An aspartate on a loop of the target, a bacterial hypervirulence associated TUDOR domain-containing protein, lay at the centre of the binding site. Both chains of the starting antibody Fv, VH and VL, converged on its side chain and backbone. The surrounding surface was largely acidic, with a small hydrophobic patch and a tryptophan facing VL.

Target sequence: MKDFSTNTEVRWNWGEGHATGYIREKFTDRVVRDIDGTEVVRDADEENPAYLVEQDDGQEVLKSASELEKAET

Starting design: VH: EVQLVESGGGLVQPGGSLRLSCAASGFTSDYPKVHWVRQAPGKGLEWVAAINRRRGIAYYADSVKGRFTISADTSKNTAYLQMNSLRAEDTAVYYCSRWESVIKDRVWGQGTLVTVSS VL: DIQMTQSPSSLSASVGDRVTITCRASQDIEFFLAWYQQKPGKAPKLLIYSATSLQSGVPSRFSGSRSGTDFTLTISSLQPEDFATYYCQQNGNLPYTFGQGTKVEIK

This is the structural model for those sequences.
């Protein structure tokens, strides 16, 4: 079970590589967020929570814990 | 009624400057991004710039980086596009746009024309 | 930057025809795709958001679909008021790039 604290840098698959950002908020129930005109849904629970993640450019994304890894240095 | 109104367009010489305004009214939600999109006469839509008003972070298309500056004044519900070192290829109708999450719509102004010509 | 390749550049069709316009993204953009209609002298009007969601007040003859990085706008039965130029736009990553547009002309 993956669990990330606020402000932890995480990464996920994007295109042929990865994107990164920082954990801002955790959800343990179904969550819907409107990301600049796109409705994103995650069916979160205690075993696979969802996170609001903010990239360096201020873009917000909504990702399940299963989609995320802690960013490696 | 949710509305965006652009102003500040006009005729300017190459190398000149112009400041566009995008005044917002009637928004129920406060989604932080405001976008500028332009359209040259007879051409397609081109994204130009955005600002995340909550973070104060701005983003620019490569074609305008270093010449254009987007900013916002939250107290006036207005975003600005400062355009410097203008070129003929900057001639376009400039639209601002913003997402309104309550009505689930992207609101656009009617645009303001910028003409860069000798 | 994410390239949006839109086709065709233009088409002519008769009232009642089924019209299909496609956009291909240069990378996976999930459902971060919008379709706009623009008539001469007017600002773009949102038709489809989240790749498949019909905007309120848009006729049900418009629909959007996604297969991987291929996105489709379909007009099931073309009407005279559908004469316009159509654009896709990705909004998954800045800059939010547009397709080059498809001009739809009614025969």
């Amino acid at each position: 079970m993956k669990d990330f604290s606020t402000n932890t840098e995480v990464r996920w698959n994007w295109g042929e590589g990865h994107a990164t950002g920082y954990i801002r908020e955790k959800f343990t129930d179904r969550v819907v967020r409107d990301i600049d005109g796109t409705e994103v849904v995650r069916d979160a629970d205690e075993e696979n929570p969802a996170y609001l993640v903010e990239q360096d450019d201020g873009q917000e994304v909504l990702k399940s814990a299963s989609e995320l890894e802690k960013a490696e240095t | 009624e949710v509305q965006l109104v652009e102003s500040g367009g006009g005729l300017v010489q190459p190398g000149g400057s112009l400041r566009l305004s995008c005044a917002a009214s009637g928004f129920t939600s406060d989604y932080p991004k405001v976008h500028w999109v332009r359209q040259a006469p007879g051409k397609g839509l081109e994204w130009v710039a955005a600002i995340n008003r909550r973070r104060g972070i701005a983003y620019y298309a490569d074609s305008v980086k270093g010449r254009f500056t987007i900013s916002a004044d939250t107290s006036k519900n207005t975003a600005y596009l400062q355009m410097n070192s203008l070129r003929a290829e900057d001639t376009a109708v400039y639209y601002c746009s913003r997402w309104e999450s309550v009505i689930k719509d992207r609101v656009w102004g009617q645009g303001t024309l910028v003409t860069v010509s000798s | 930057d994410i390239q949006m390749t839109q086709s065709p550049s233009s088409l002519s069709a008769s009232v009642g025809d089924r019209v299909t316009i496609t956009c291909r993204a240069s990378q996976d953009i999930e459902f971060f795709l919008a379709w706009y209609q623009q008539k001469p002298g007017k600002a773009p009007k949102l038709l489809i958001y989240s790749a498949t969601s019909l905007q309120s007040g848009v006729p049900s003859r418009f629909s959007g679909s996604r297969s991987g990085t291929d996105f489709t706008l379909t007009i099931s039965s073309l009407q005279p008021e559908d004469f316009a130029t159509y654009y896709c736009q990705q909004n998954g990553n800045l800059p939010y790039t547009f397709g080059q547009g498809t001009k739809v002309e009614i025969k």

All structures and binding changes described here were predicted by computation, and none was observed experimentally. Numbering is sequential along each chain. Each trial was built on and compared with the baseline, the best design up to that point.

Trial 1 changed VH tryptophan 99 to leucine, VL isoleucine 29 to phenylalanine and VL glutamate 30 to glutamine. Trp99, in CDR-H3, had hydrogen-bonded to target Asp34 and covered target Asp36, the central aspartate, and Gly37. In CDR-L1, Ile29 had grazed target Trp14, and Glu30 had formed a salt bridge with target Lys63. Once these mutations were made, the binder was predicted to bind far more loosely. No reliable pose emerged. Leucine lacks the indole's breadth and hydrogen-bond donor, a plausible cause that was not isolated.

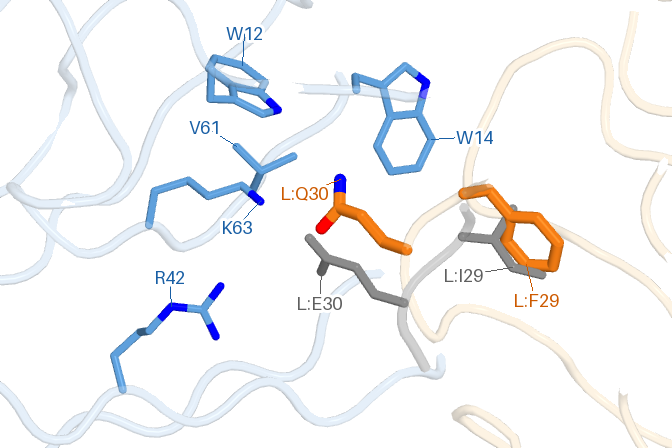
VL glutamate 30 to glutamine and isoleucine 29 to phenylalanine, overlaid on the baseline pose, with old side chains gray, new ones orange and target residues, including Trp14, Arg42 and Lys63, blue. Each close-up shows one of several predicted models, with close polar atoms joined by dashes; the text counts only contacts that most of the models share.

Trial 2 combined VH histidine 35 to lysine, VL glutamate 30 to glutamine and VL glycine 92 to methionine. His35 had hydrogen-bonded to target Asp36, Glu30 had paired with target Lys63, and Gly92 had brushed target Trp14. The variant was predicted to bind worse. Its placement was uncertain, but a lysine offered to Asp36 evidently did not make this combination favorable.

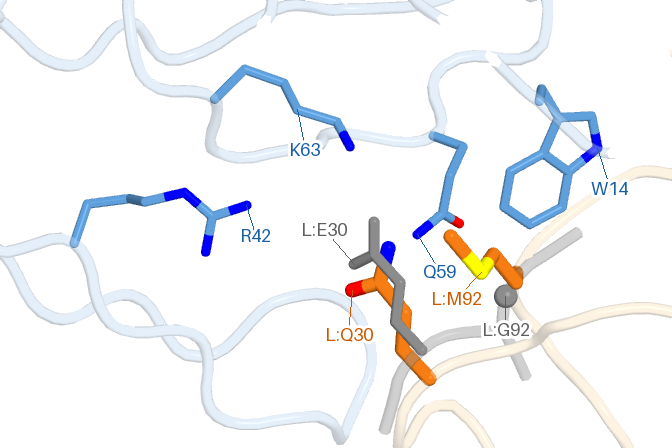
VL glutamate 30 to glutamine and glycine 92 to methionine, near target Trp14, Arg42, Gln59 and Lys63.

Trial 3 changed VH tyrosine 59 to threonine, VL asparagine 91 to aspartate and VL tyrosine 96 to serine. Tyr59 had hydrogen-bonded to the backbone of target Asp57. In CDR-L3, Asn91 had bonded to target Thr38 and the Asp36 backbone, and Tyr96 to Asp36 itself. Predicted binding was greatly diminished, with no dependable pose. The shorter side chains probably fell short of their partners, and the new carboxylate may have repelled Asp36.

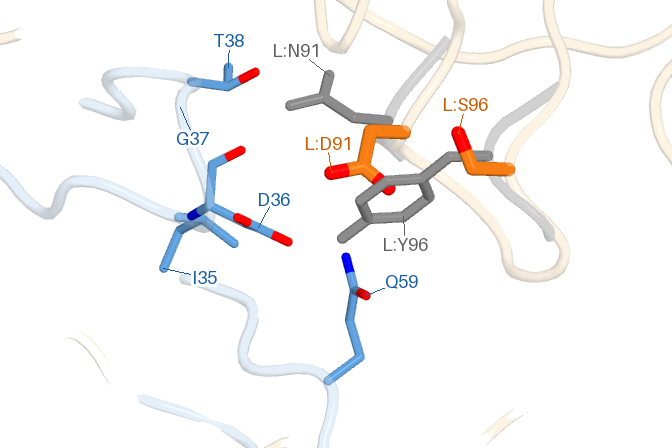
VL asparagine 91 to aspartate and tyrosine 96 to serine, on the baseline pose near target Asp36 and Thr38.

Trial 4 changed only VH lysine 33 to tyrosine, in CDR-H1. The lysine had rested against target Asp36 and hydrogen-bonded to target Gln59. In this variant, the modelled interaction was greatly weakened. The complex could not be placed reliably. In this background, a rigid neutral ring may have been a poor substitute for a flexible cation.

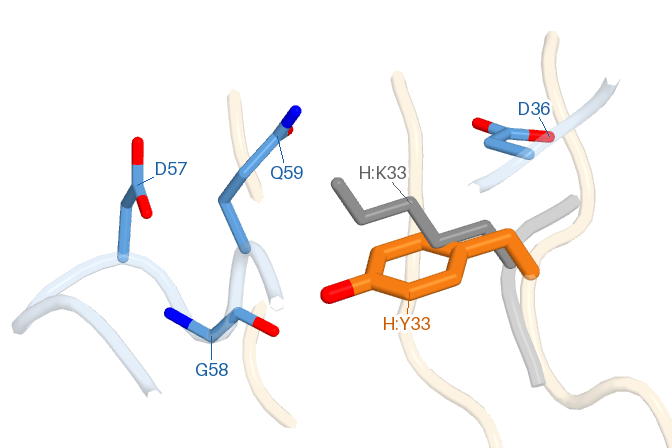
VH lysine 33 to tyrosine, on the baseline pose near target Asp36 and Gln59.

Trial 5 joined VH lysine 104 to tyrosine, VH arginine 106 to glutamate and VL asparagine 93 to serine. Lys104 and Arg106, in CDR-H3, had formed salt bridges with target Glu39 and Asp36 respectively, while Asn93 had leaned on target Trp14. With these mutations, the binder was expected to bind far more loosely. No trustworthy pose was found. Removing positive charge and adding negative charge opposite an acidic surface was the likely cause.

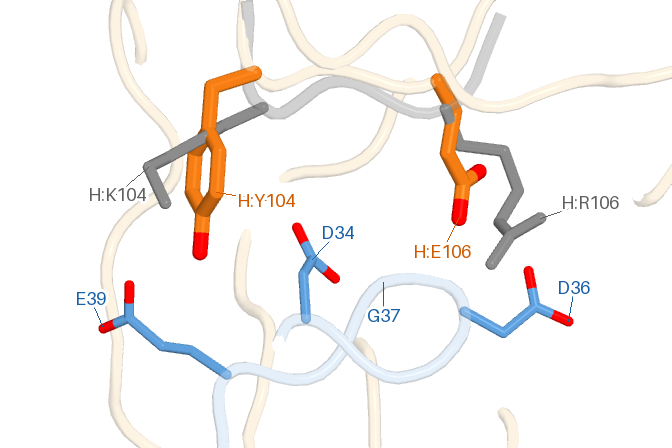
VH lysine 104 to tyrosine and arginine 106 to glutamate, on the baseline pose near target Asp36 and Glu39.

Trial 6 changed VH lysine 104 to serine, replacing only the salt-bridge partner of target Glu39. The variant was predicted to bind far worse, and its geometry was unresolved. Serine is short and neutral, so the result suggested that the lysine's reach and charge mattered in their own right.

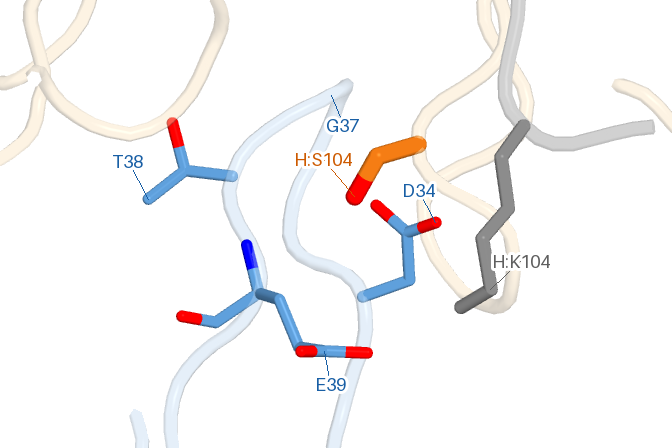
VH lysine 104 to serine, on the baseline pose near target Asp34 and Glu39.

Trial 7 paired VH tyrosine 31 to asparagine with VH alanine 58 to glycine. Tyr31, in CDR-H1, had lain against target Asp36 and bonded to its backbone, whereas Ala58, in CDR-H2, had made no lasting contact. Predicted binding was greatly enhanced, and both mutations entered the baseline. Asn31 hydrogen-bonded to the Asp36 side chain, while Gly58 stayed out of contact. A compact amide may have suited the carboxylate better, although the glycine could have helped by relaxing its loop.

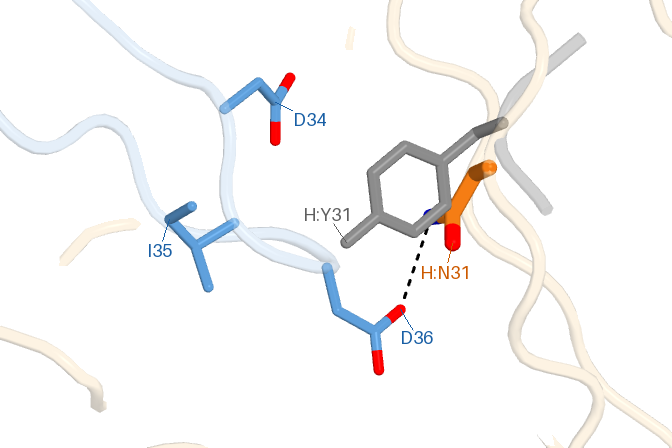
VH tyrosine 31 to asparagine, near target Asp34, Ile35 and Asp36.

Trial 8 changed VH lysine 104 to tyrosine alone. The lysine had still been paired with target Glu39. In this variant, the computed interaction was weakened. Tyr104 reached Glu39 with a hydrogen bond, but a neutral hydroxyl apparently could not replace the attraction between opposite charges.

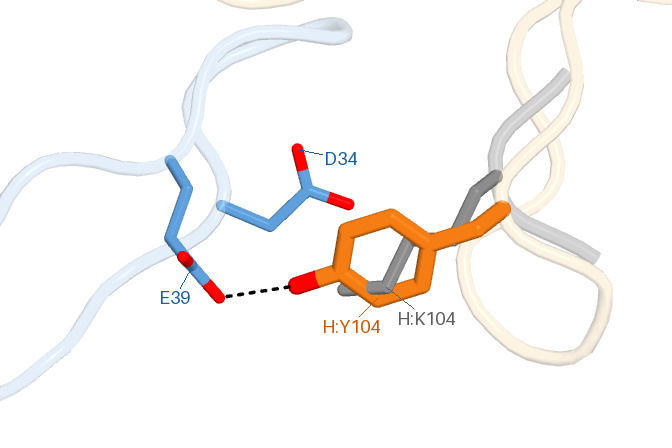
VH lysine 104 to tyrosine, near target Asp34 and Glu39.

Trial 9 changed VH asparagine 52 to aspartate, VL glutamine 27 to arginine and VL phenylalanine 32 to aspartate. Asn52 had skimmed target Asp57 through Gln59, Gln27 had met target Gly15, and Phe32 had covered the target patch of Ile35, Thr38 and Val40. Once mutated, the binder was predicted to bind far more loosely. It had no well-defined pose. Trading a hydrophobic ring for a carboxylate was probably costly, as was adding an acid near Asp57.

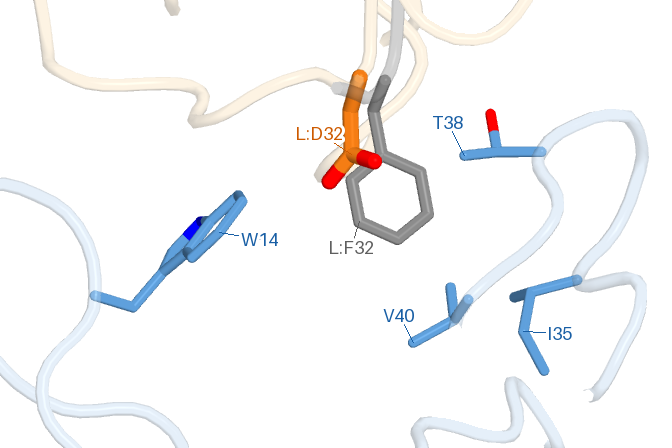
VL phenylalanine 32 to aspartate, on the baseline pose near target Ile35, Thr38 and Val40.

Trial 10 combined VL aspartate 28 to serine with VL tyrosine 49 to aspartate. Asp28 had lightly touched target Trp14, and Tyr49, in the framework, had grazed target Gly37 and Glu39. The variant was predicted to bind far worse. Without a reliable pose, repulsion between the new aspartate and Glu39 remained only a plausible explanation.

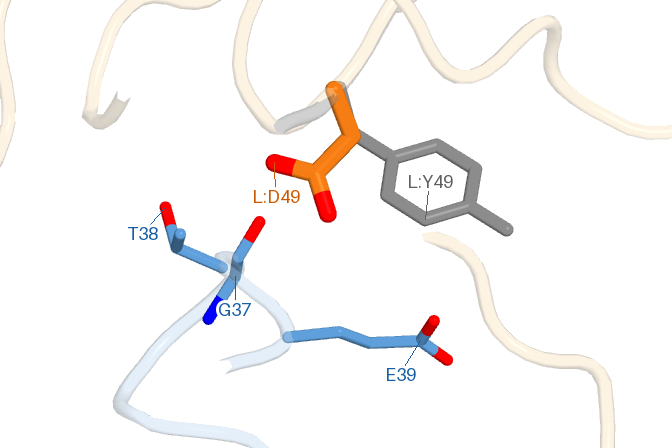
VL tyrosine 49 to aspartate, on the baseline pose near target Gly37, Thr38 and Glu39.

Trial 11 changed VL tyrosine 49 to phenylalanine, removing the hydroxyl from the ring beside target Gly37 and Glu39. Predicted binding was roughly preserved, and the baseline kept its tyrosine. Phe49 settled against Glu39, which suggested that the hydroxyl had contributed little.

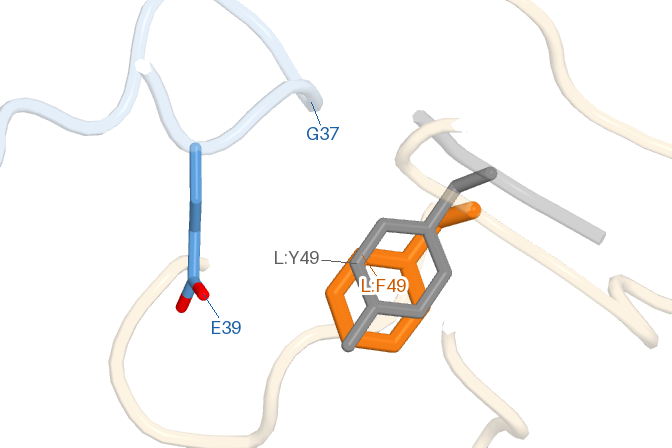
VL tyrosine 49 to phenylalanine, near target Gly37 and Glu39.

Trial 12 paired VH arginine 106 to isoleucine with VL glycine 92 to tryptophan. Arg106 had held target Asp36 by both side chain and backbone, and Gly92 had just reached target Trp14. In this variant, the modelled interaction was greatly weakened, and no clear pose remained. Isoleucine could supply neither polar bond, and the bulky tryptophan may have added crowding.

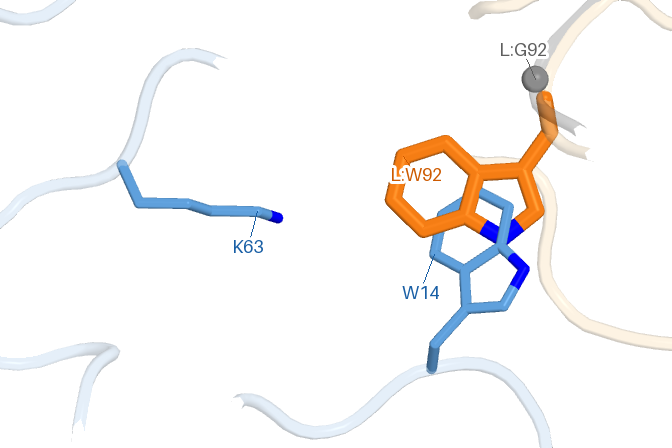
VL glycine 92 to tryptophan, on the baseline pose near target Trp14 and Lys63.

Trial 13 changed VL glycine 92 to alanine, at the same marginal CDR-L3 contact with target Trp14. With this mutation, the binder was predicted to bind more tightly, and it became the baseline. Ala92 nestled against Trp14. The methyl group probably filled a small gap, and may also have stiffened the loop.

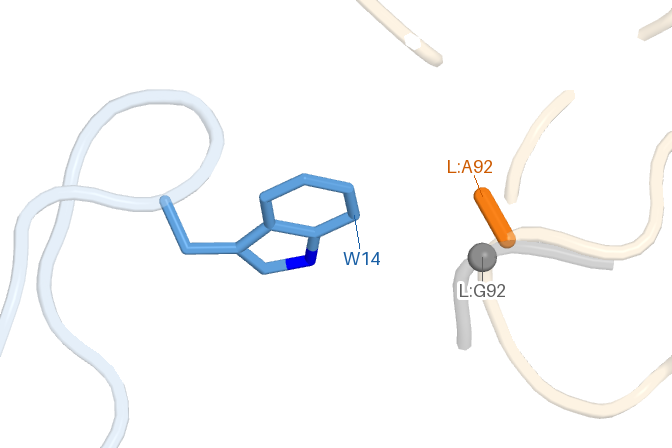
VL glycine 92 to alanine, near target Trp14.

Trial 14 changed VH arginine 53 to proline, at a CDR-H2 position with no persistent target contact. The variant was predicted to bind worse. Pro53 made no such contact either, but VH Asn31 lost its hydrogen bond to target Asp36, and VH Lys33 no longer rested on that residue. Proline's constrained backbone may have disturbed neighbouring CDR-H1.

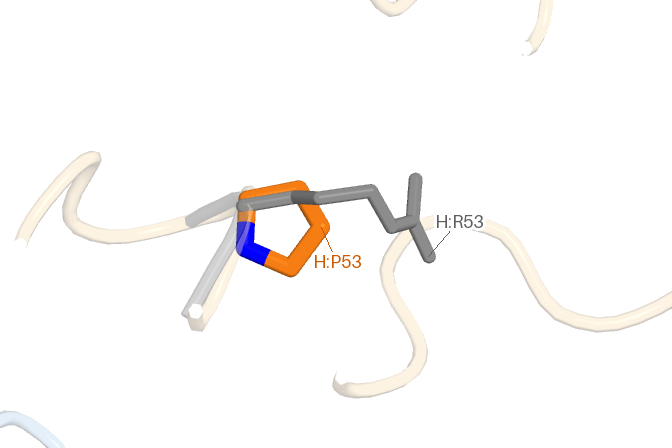
VH arginine 53 to proline, with no target residue close enough to be drawn.

Trial 15 changed VH arginine 54 to isoleucine, VH serine 101 to glycine and VL phenylalanine 32 to tyrosine. Arg54 had brushed target Glu60, Ser101 had sat against target Asp34, and Phe32 had covered the hydrophobic patch. Predicted binding was greatly diminished. Tyr32 still covered the patch, but Ile54 lost touch and Gly101 only grazed Asp34. The VL Ala92 backbone gained a bond to target Gln59, while VH Asn31 lost its bond to target Asp36 and VH Arg55 drew away from target Gly58. The VH losses may explain the result, though no mutation was isolated.

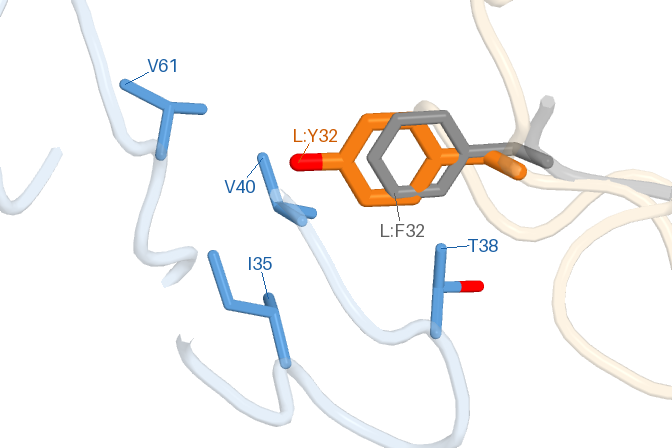
VL phenylalanine 32 to tyrosine, near target Ile35, Thr38 and Val40.

Trial 16 combined VH lysine 33 to tyrosine, VH arginine 53 to leucine and VL phenylalanine 31 to leucine. Lys33 had contacted target Asp36 and Gln59, Arg53 had no steady partner, and Phe31 had skimmed target Thr38. In this variant, the computed interaction was strengthened, and all three mutations were carried forward.

Tyr33 lay against Asp36 without bonding to Gln59, and neither leucine added a contact. VL Leu94 now engaged Gln59 through packing and a backbone hydrogen bond, and VL Ile2 met target Trp14. Meanwhile VH Arg55, VH Ile57 and VL Ala92 lost their packing against target Gly58, Asp57 and Trp14 respectively. The same tyrosine had fared badly in trial 4, so its effect seemed to depend on the accompanying mutations or on those adopted since.

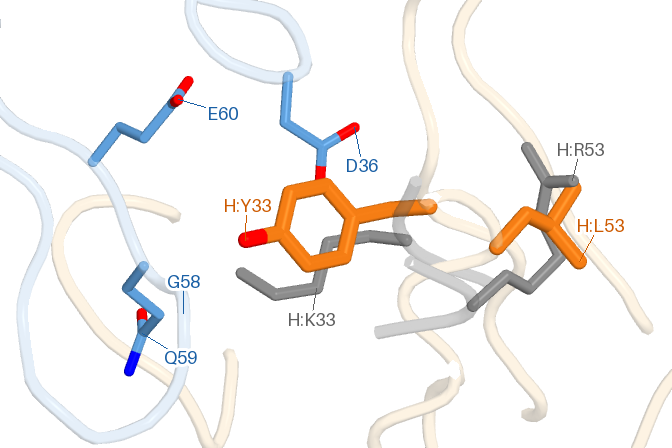
VH lysine 33 to tyrosine and arginine 53 to leucine, near target Asp36, Gly58, Gln59 and Glu60.

Trial 17 paired VL phenylalanine 32 to tyrosine with VL leucine 94 to serine. Phe32 had covered the hydrophobic patch, and Leu94 had held target Gln59. Once both were replaced, the binder was expected to bind more loosely. Tyr32 lost target Ile35, and Ser94 only brushed target Asp57 and Gln59. VH Tyr33 gained contacts along target Gly58 to Glu60, but target Asp36 lost its packing with VH Asn31 and its bond from VL Tyr96, and VH Tyr59 lost its bond to the Asp57 backbone. The interface may have shifted at the central aspartate's expense.

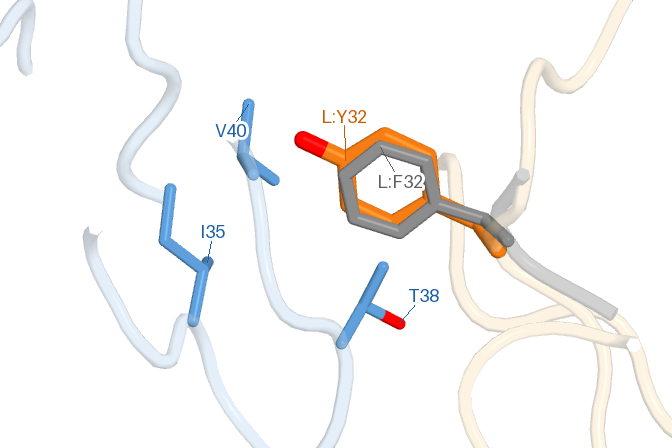
VL phenylalanine 32 to tyrosine, beside target Ile35, Thr38 and Val40.

Trial 18 changed VH histidine 35 to tryptophan and VH arginine 106 to threonine. Both original residues had bonded to target Asp36. The variant was predicted to bind far worse and could not be positioned with confidence. Threonine could not form the salt bridge, and tryptophan may have crowded the aspartate.

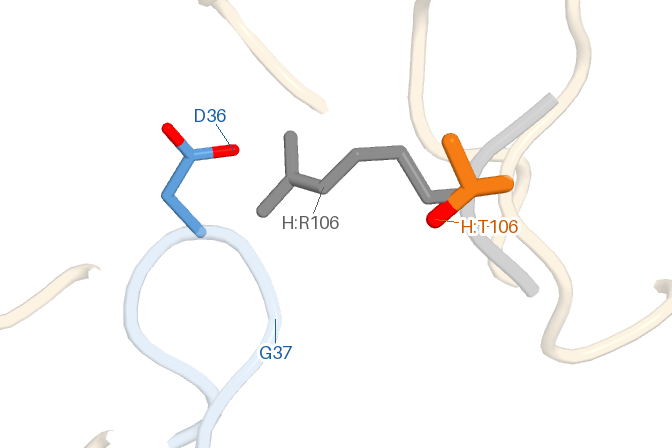
VH arginine 106 to threonine, on the baseline pose near target Asp36 and Gly37.

The best design overall came from trial 16. It carried VH Asn31, Tyr33, Leu53 and Gly58 with VL Leu31 and Ala92, had a confidently modelled interface, and was predicted to bind far better than the starting design.

Final design: VH: EVQLVESGGGLVQPGGSLRLSCAASGFTSDNPYVHWVRQAPGKGLEWVAAINLRRGIGYYADSVKGRFTISADTSKNTAYLQMNSLRAEDTAVYYCSRWESVIKDRVWGQGTLVTVSS VL: DIQMTQSPSSLSASVGDRVTITCRASQDIELFLAWYQQKPGKAPKLLIYSATSLQSGVPSRFSGSRSGTDFTLTISSLQPEDFATYYCQQNANLPYTFGQGTKVEIK

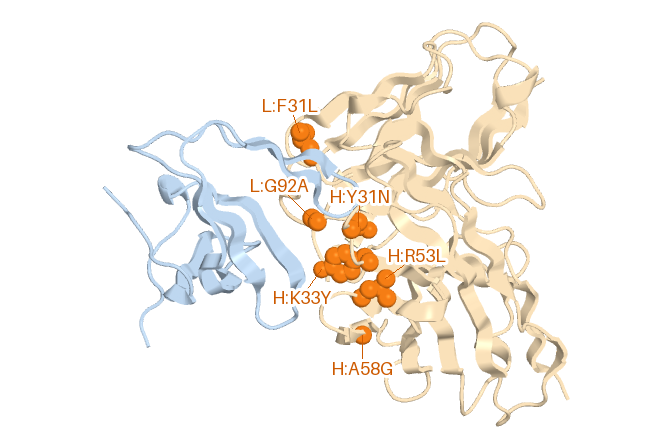
The whole final complex, with the target pale blue, the binder pale orange and side chains that differ from the start as orange spheres.

Above all, the predictions favored surrounding target Asp36 with hydrogen-bond donors and a positive charge, supplied by VH Asn31, His35 and Arg106 and VL Asn91 and Tyr96, with VH Trp99 alongside. They also favored a long cation at VH 104, facing target Glu39, where both serine and tyrosine fell short. Further out, the best design paired VH Arg55 with target Glu54, VH Tyr59 with target Asp57, and VL Glu30 with target Arg42 and Lys63.

For packing, the favored design kept VL Phe32 on the hydrophobic patch and VL Leu94 against target Gln59. Alanine was preferred to glycine at VL 92, tyrosine and phenylalanine served about equally at VL 49, and tyrosine at VH 33 was acceptable only alongside other mutations. The predictions disfavored proline at VH 53. They also disfavored variants that removed VH Arg106, put bulk at VL 92 or added carboxylates opposite the target's acidic or hydrophobic surfaces, although those changes were tried only in combination with others.